Mutational analysis of a minibinder against a DUF433 protein

The target is a DUF433 domain-containing protein from Leptolyngbya ectocarpi, possibly one domain of it, and the binder is an 88-residue minibinder.

Target sequence: MTLQQLQSQLLALSVDEKAQAINLLVASLSDRWPGIKKTSGVMGGDACVRQTRIPVWLLVSLRDQGATEAYLLEDYPDLTATDLANAWLYADTHVDEIAAAIQRQAAA

Starting binder sequence: SRYEALAEARRHARTPRDRRIADFIRNRLVLPDEVMARAIEILRRDPPDAEEIARVIEEYAEDDPQARNDARRYRRFLAELDAEEAAQ

Structure prediction before any mutation:
């Protein structure tokens, strides 16, 4: 697949969709994902939401077990809907990292 | 690592209740390493004192919103365990 093959679809995006695509590509090139941070000494360096100790893998694990977003926001009241959206984007773009973190937690 | 210590504490649990407590702490709480270390020390006692763990978390909760939330969730979990056991 080439950029020329995608050109018509990209140019047809709405203004908001174009902005989202640009932000996604910038994040991909820089490996800097909105609202997600790895901090040495915090949760073993795992990717966490903002400056919290809440790791992306934990949110993914709970969702995989059936937790709704409403449940997650109630259970972790420090989080916002935007935080969850940022966590899901990070997880969708770092599948192997998140799966390994969940497996590491389970391998007792 | 904290993951290895938690796994070992879970393996030392003598009852289904104590295993469920260890699993909850491991899988649901986001405590700082120093607080987790104290919780793990208590989990390794025979029997472990689940109420002492709650107090340890609550001591840190005054200036730490995630620890405050963890304390609330941990006490709710203990109450649910107690209710389940009373119904059996």
């Amino acid at each position: 697949m080439t950029l020329q093959q995608l050109q018509s679809q990209l140019l047809a995006l709405s203004v908001d969709e174009k902005a989202q695509a640009i932000n996604l590509l910038v994040a991909s090139l820089s490996d800097r994902w909105p609202g997600i941070k790895k901090t040495s000494g915090v949760m073993g360096g795992d990717a966490c939401v903002r400056q919290t100790r809440i790791p992306v893998w934990l949110l993914v694990s709970l969702r995989d077990q059936g937790a709704t977003e409403a449940y997650l926001l109630e259970d972790y009241p420090d989080l916002t809907a935007t935080d969850l959206a940022n966590a899901w984007l990070y997880a969708d773009t770092h599948v192997d990292e998140i799966a390994a973190a969940i497996q590491r937690q389970a391998a007792a | 690592s904290r993951y290895e210590a938690l796994a070992e504490a879970r393996r030392h649990a003598r009852t289904p209740r104590d295993r469920r407590i260890a699993d909850f702490i491991r899988n649901r709480l986001v405590l700082p390493d120093e607080v987790m270390a104290r919780a793990i020390e208590i989990l390794r006692r025979d029997p472990p004192d689940a109420e002492e763990i709650a107090r340890v978390i609550e001591e840190y909760a005054e200036d730490d919103p995630q620890a405050r939330n963890d304390a609330r969730r941990y006490r709710r979990f203990l109450a649910e365990l107690d209710a389940e056991e009373a119904a059996q």

The target's site combines loop residues, including Met43, Asp46, Thr52 to Pro55 and Tyr76 to Asp78, with helical residues such as Tyr71, Asp75 and Gln105. The starting binder meets it with helices 1, 2 and 5 and the intervening loops. All structures and effects on binding described here come from computational prediction, not from laboratory measurement. Each step mutates the best design so far, called the parent, and is compared with it.

1. Asn27Leu+Asn69Ala is predicted to improve binding. In binder helix 2, Asn27 only grazes target Leu58 and Gln105, whereas leucine rests against Gln105. In helix 5, alanine gives up the hydrogen bond from Asn69 to the backbone of target Asp75 but stays against target Pro77. Binder Tyr3 and Val30 also gain contacts with target Met43, while binder Arg26 loses a backbone hydrogen bond to target Gln105. Better nonpolar packing may outweigh the lost bonds, although neither mutation is tested alone. The variant becomes the parent.

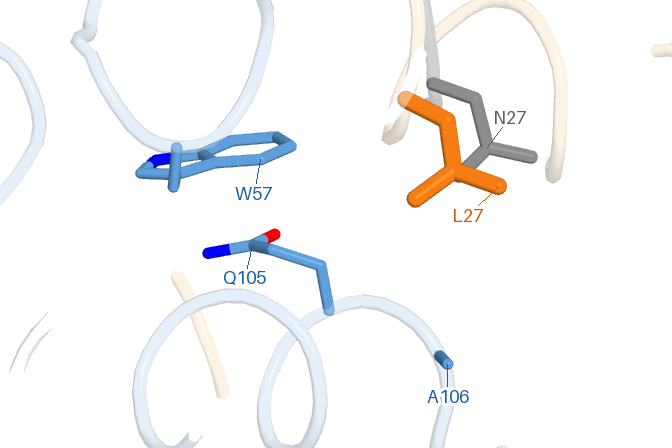
Asn27Leu near target Trp57, Gln105 and Ala106, with the old side chain in gray, the new one in orange and target residues in blue. Each close-up shows one of several predicted models, with close polar atoms joined by dashes; the description keeps to bonds found in a majority of the models.

2. Ala67Leu+Leu81Val is predicted to destabilize the complex severely, leaving no reliable bound pose. Both positions lie in helix 5, where Ala67 only brushes target Arg53 and Leu81 has no consistent target contact. These contacts do not explain the loss, though a bulkier residue at 67 or a helix-disfavoring valine at 81 might disturb the binder's fold. The parent is retained.

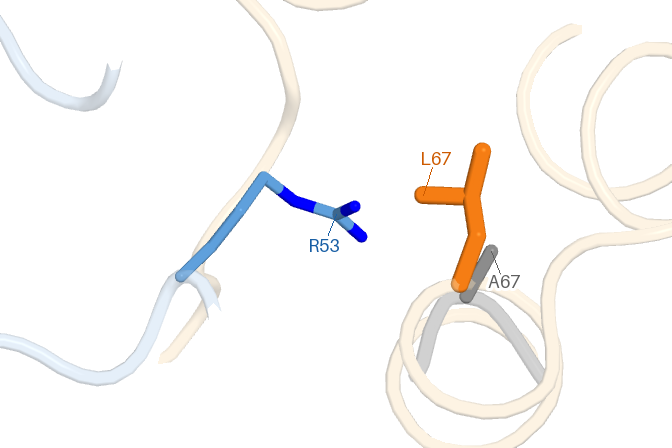
Ala67Leu beside target Arg53.

3. Val30Ala+Ala69His is predicted to impair binding greatly, and the variant cannot be placed on the target with confidence. Val30, in a binder loop, nestles among target Met43, Arg53 and Ile54 and hydrogen-bonds to Arg53 through its backbone. Alanine would fill less of this space, while histidine may be too large where Ala69 meets target Pro77. Either could be responsible, and neither is kept.

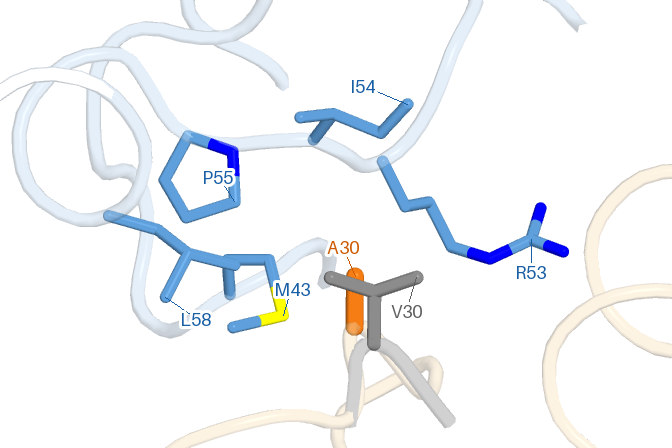
Val30Ala among target Met43, Arg53, Ile54, Pro55 and Leu58.

4. With Tyr3Phe+Arg26Trp, the complex is predicted to be far less stable, and no dependable pose emerges. Tyr3, in helix 1, lies against target Gln105 and hydrogen-bonds to target Asp46 and the Met43 backbone, bonds that the phenylalanine side chain, lacking a hydroxyl, cannot make. Arg26, in helix 2, bonds to the target Gln105 backbone and leans on Ala108, a reach that rigid tryptophan may not reproduce. The parent stands.

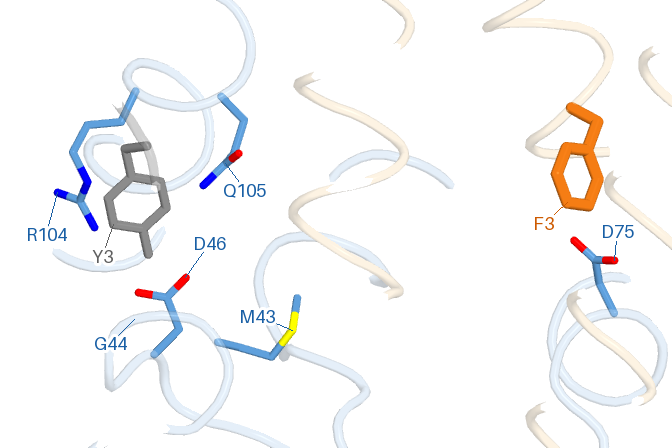
Tyr3Phe, with the variant laid onto the parent's pose, near target Met43, Asp46, Arg104 and Gln105.

5. Arg26His+Leu27Phe is predicted to impair binding sharply. His26 preserves the hydrogen bond to the target Gln105 backbone and adds one to its side chain, but no longer lies against target Ala108. Phe27 rests on Gln105 as leucine does. So modest a change in contacts hardly accounts for the outcome, although adjacent rings may fit this end of the target poorly. The pair is discarded.

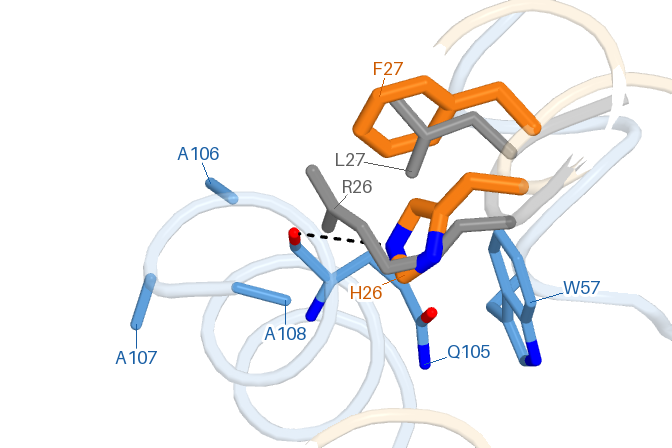
Arg26His+Leu27Phe near target Trp57 and Gln105 to Ala108.

6. Arg26Leu+Arg76Met is predicted to destabilize the complex greatly, with no credible pose remaining. Leucine cannot offer the side-chain hydrogen bond that Arg26 makes to the target Gln105 backbone, and neutral methionine cannot form the salt bridge between Arg76, in binder helix 5, and target Asp75. All the replacements tried for Arg26 accompany large predicted losses, which suggests a preference for arginine, but each comes with another mutation. The parent is unchanged.

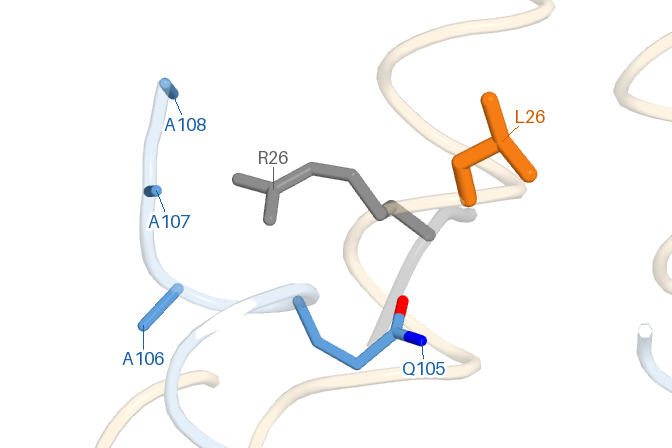
Arg26Leu, with the variant laid onto the parent's pose, near target Gln105 to Ala108.

7. For Arg2Ala+Leu27Asp, the prediction is greatly impaired binding and no trustworthy pose. Arg2, in helix 1, lies against target Met43, which alanine is probably too short to reach. Aspartate puts a charge where Leu27 presents a nonpolar surface to target Gln105, and burying it would be costly. The two effects cannot be separated, and both mutations are dropped.

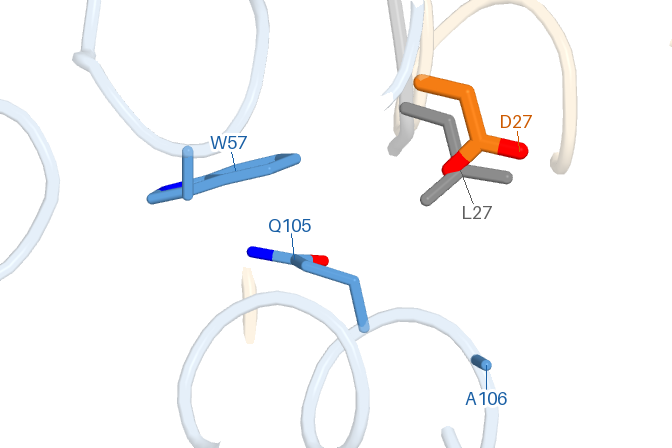
Leu27Asp near target Trp57, Gln105 and Ala106.

8. Asp33Glu+Arg76Gln is predicted to destabilize the complex. In helix 3, Asp33 only skims target Gly41, whereas the longer glutamate hydrogen-bonds to the target Met43 backbone. Gln76, however, loses the salt bridge to target Asp75 and finds no lasting replacement. Other contacts shift: binder Val30 trades target Met43 for Tyr76, and binder Gln66 trades target Thr52 and the Arg53 backbone for the Asp75 backbone. The lost charge pair plausibly outweighs the new bonds, and the parent is kept.

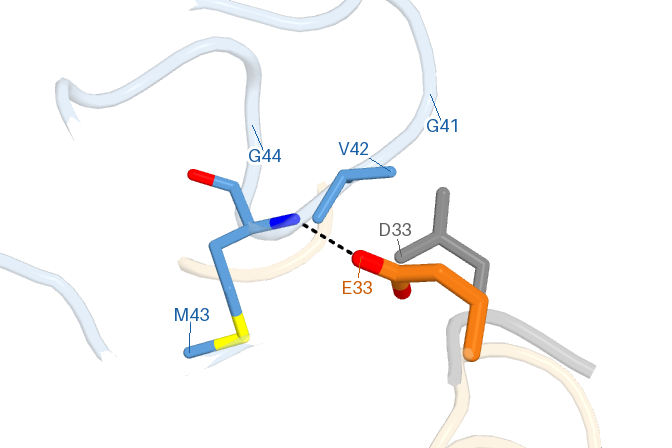
Asp33Glu beside target Gly41 to Gly44.

9. Arg73Ala+Arg76Thr is predicted to impair binding severely, to the point that the pose becomes uncertain. In the parent, both helix 5 arginines form salt bridges with target Asp75. Arg73 also hydrogen-bonds to that residue's backbone and lies along it and target Tyr76. Short, neutral side chains can replace neither the reach nor the charge, which probably explains the loss. Both arginines stay.

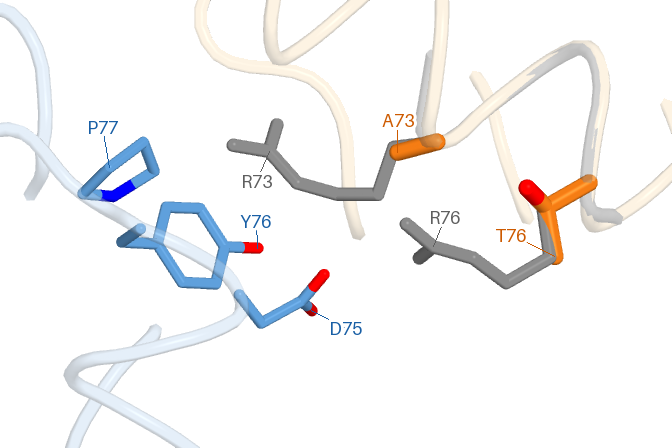
Arg73Ala+Arg76Thr, with the variant laid onto the parent's pose, near target Asp75, Tyr76 and Pro77.

10. Glu34Pro+Gln66Met is predicted to stabilize the complex. Position 34 makes no persistent target contact with either side chain, but lies near the start of helix 3, where proline is often well tolerated. In helix 5, methionine forgoes the hydrogen bond from Gln66 to the target Arg53 backbone, retains the packing against Thr52 and Arg53, and extends it to target Asp78. Broader packing, a stiffer binder or both may contribute. This variant is the new parent.

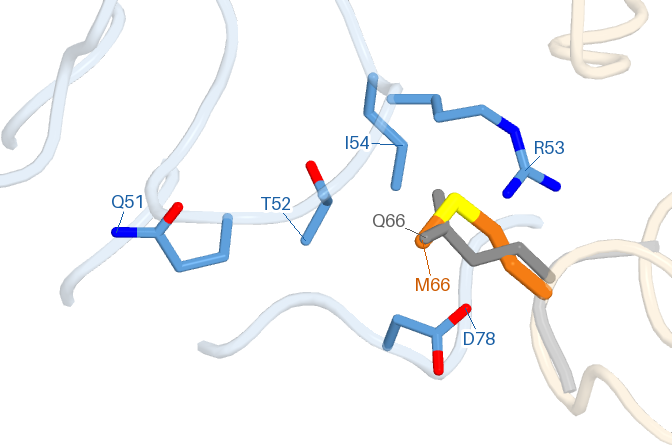
Gln66Met among target Gln51 to Ile54 and Asp78.

11. Arg44Glu is predicted to impair binding. Neither residue at this helix 3 position touches the target consistently, so the contacts offer no explanation. The charge reversal might upset interactions within the binder or reduce its long-range attraction to the acidic site. Arg44 is retained.

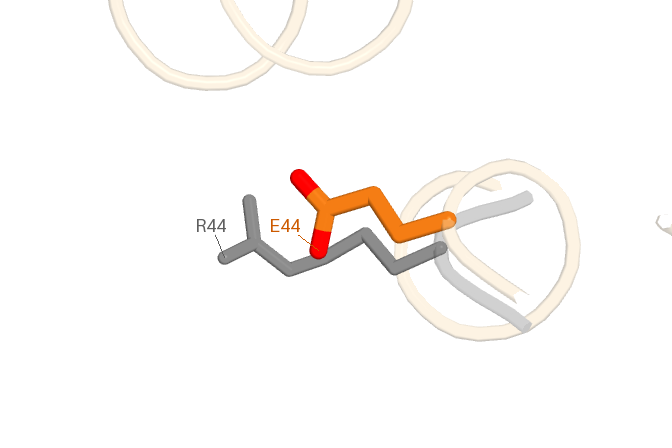
Arg44Glu, with no target residue close enough to be drawn.

12. Pro65Ser is predicted to improve binding. Pro65, at the start of helix 5, makes only glancing contact with target Asp78, whereas serine hydrogen-bonds to it. A small hydrogen-bond donor suits a neighboring carboxylate, and the new bond is the likely source of the gain. Here the benefit belongs to a single mutation, which is carried into the parent.

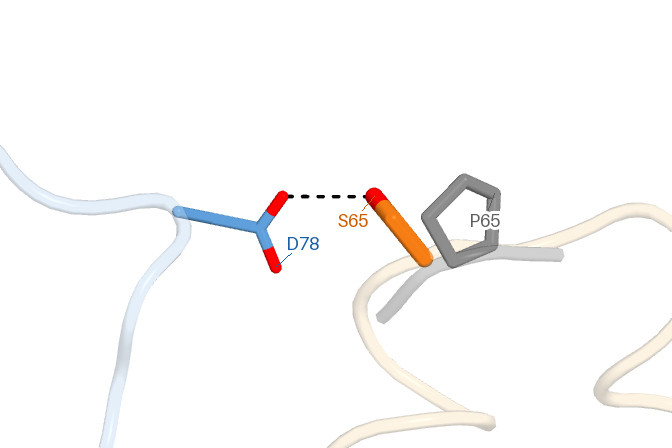
Pro65Ser beside target Asp78.

13. Ala22Val+Pro47Gly is predicted to leave binding essentially unchanged. Position 22, in helix 2, and position 47, in a loop, make no regular contact with the target before or after mutation. The binder appears to tolerate the pair, but with no advantage to adopt, the parent remains as it is.

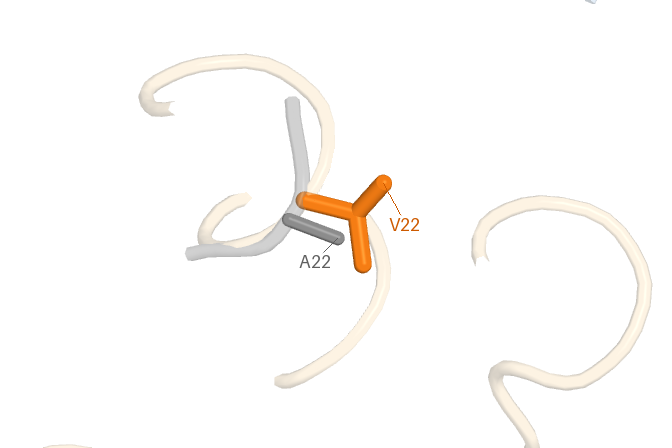
Ala22Val, with no target residue close enough to be drawn.

14. Arg73His is predicted to destabilize the complex greatly. Histidine still lies against target Asp75 and Tyr76 and hydrogen-bonds to Asp75, but the salt bridge and the bond to the Asp75 backbone disappear. Binder Arg72 takes up a bond to that backbone, while binder Arg28 loses its backbone bond to target Tyr76, Val30 slips from target Ile54 to Pro55, and Met66 leaves target Asp78. The shorter, mostly neutral histidine seems unable to hold the interface in register. This isolated mutation shows the importance of Arg73, which is kept.

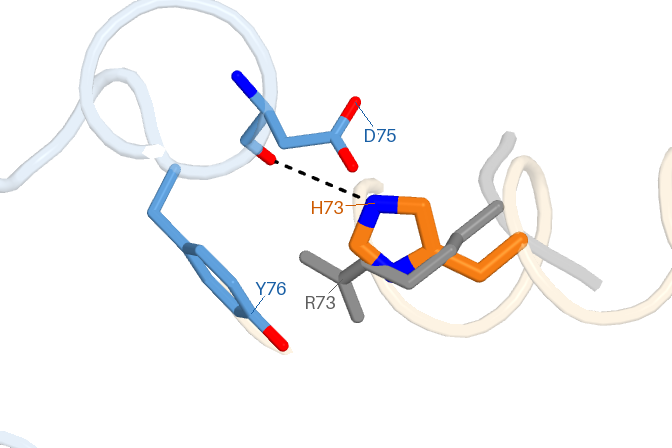
Arg73His beside target Asp75 and Tyr76.

15. A large impairment of binding is predicted for Arg10Met+Leu29Ile. In helix 1, methionine just brushes target Ala108, as arginine does, and in the loop after helix 2, isoleucine loses the faint contact of Leu29 with target Met43. Such marginal contacts do not account for the result. The branched isoleucine might distort the backbone between binder Arg28 and Val30, but this is conjecture. Neither mutation is adopted.

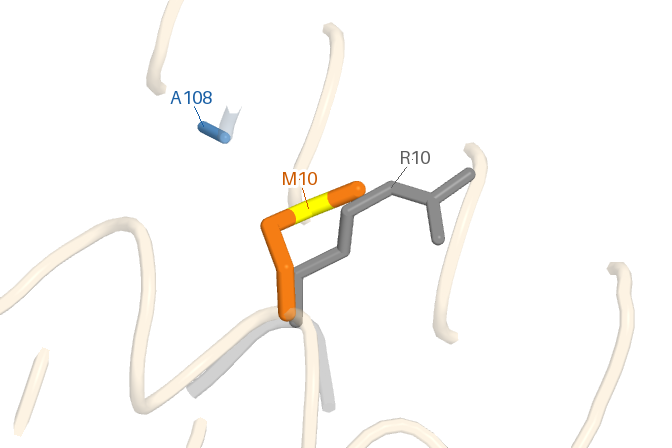
Arg10Met near target Ala108.

16. Asp64Glu is predicted to destabilize the complex. Both acids form a salt bridge with target Arg53 from the binder loop preceding helix 5, so the contacts alone do not distinguish them. The longer, more flexible glutamate may hold the pair less precisely or cap the helix less well. The parent keeps Asp64.

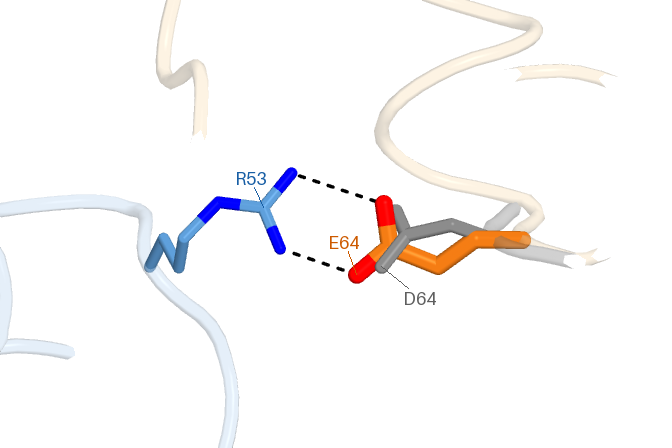
Asp64Glu beside target Arg53.

The best design overall is that of step 12, which carries Asn27Leu+Glu34Pro+Pro65Ser+Gln66Met+Asn69Ala. It is predicted to bind far better than the starting design, with a confidently modelled interface.

Final binder sequence: SRYEALAEARRHARTPRDRRIADFIRLRLVLPDPVMARAIEILRRDPPDAEEIARVIEEYAEDDSMARADARRYRRFLAELDAEEAAQ

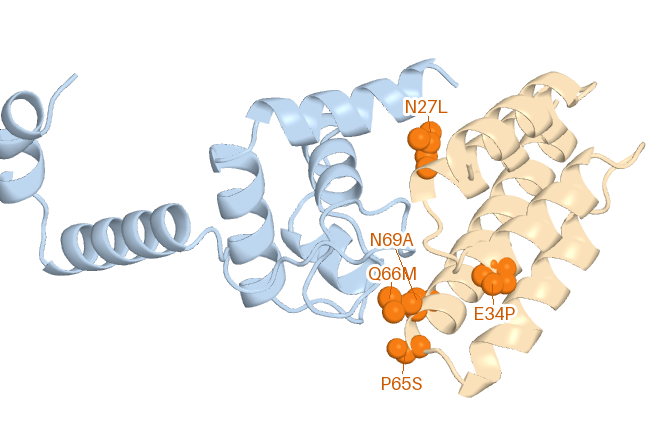
The final complex, with the target in pale blue, the binder in pale orange and side chains that differ from the start as orange spheres.

Against this target, the predictions favor long, positively charged side chains around Asp75, supplied by binder Arg73, Arg76 and Arg28. The evidence is most direct for Arg73, while Arg28, which also bonds to target Tyr71 and Tyr76, is never varied. Single mutations further support a short acid at binder position 64, facing target Arg53, and a small hydrogen-bond donor at 65, facing target Asp78.

Paired mutations give less certain support to nonpolar packing by binder Val30 on target Met43, Arg53 and Ile54, Met66 on Thr52, Arg53 and Asp78, Ala69 on Pro77, and Leu27 on Gln105. They likewise favor keeping binder Arg2 against target Met43, the Tyr3 hydroxyl at target Asp46, and Arg26 at the target Gln105 backbone.

The predictions argue against neutralizing the arginines that face target Asp75, lengthening binder Asp64 and, more tentatively, shrinking Val30 or placing a ring or a charge at binder position 27. Positions with little or no target contact also call for care, since Arg44Glu, Ala67Leu+Leu81Val and Arg10Met+Leu29Ile are all predicted to impair binding.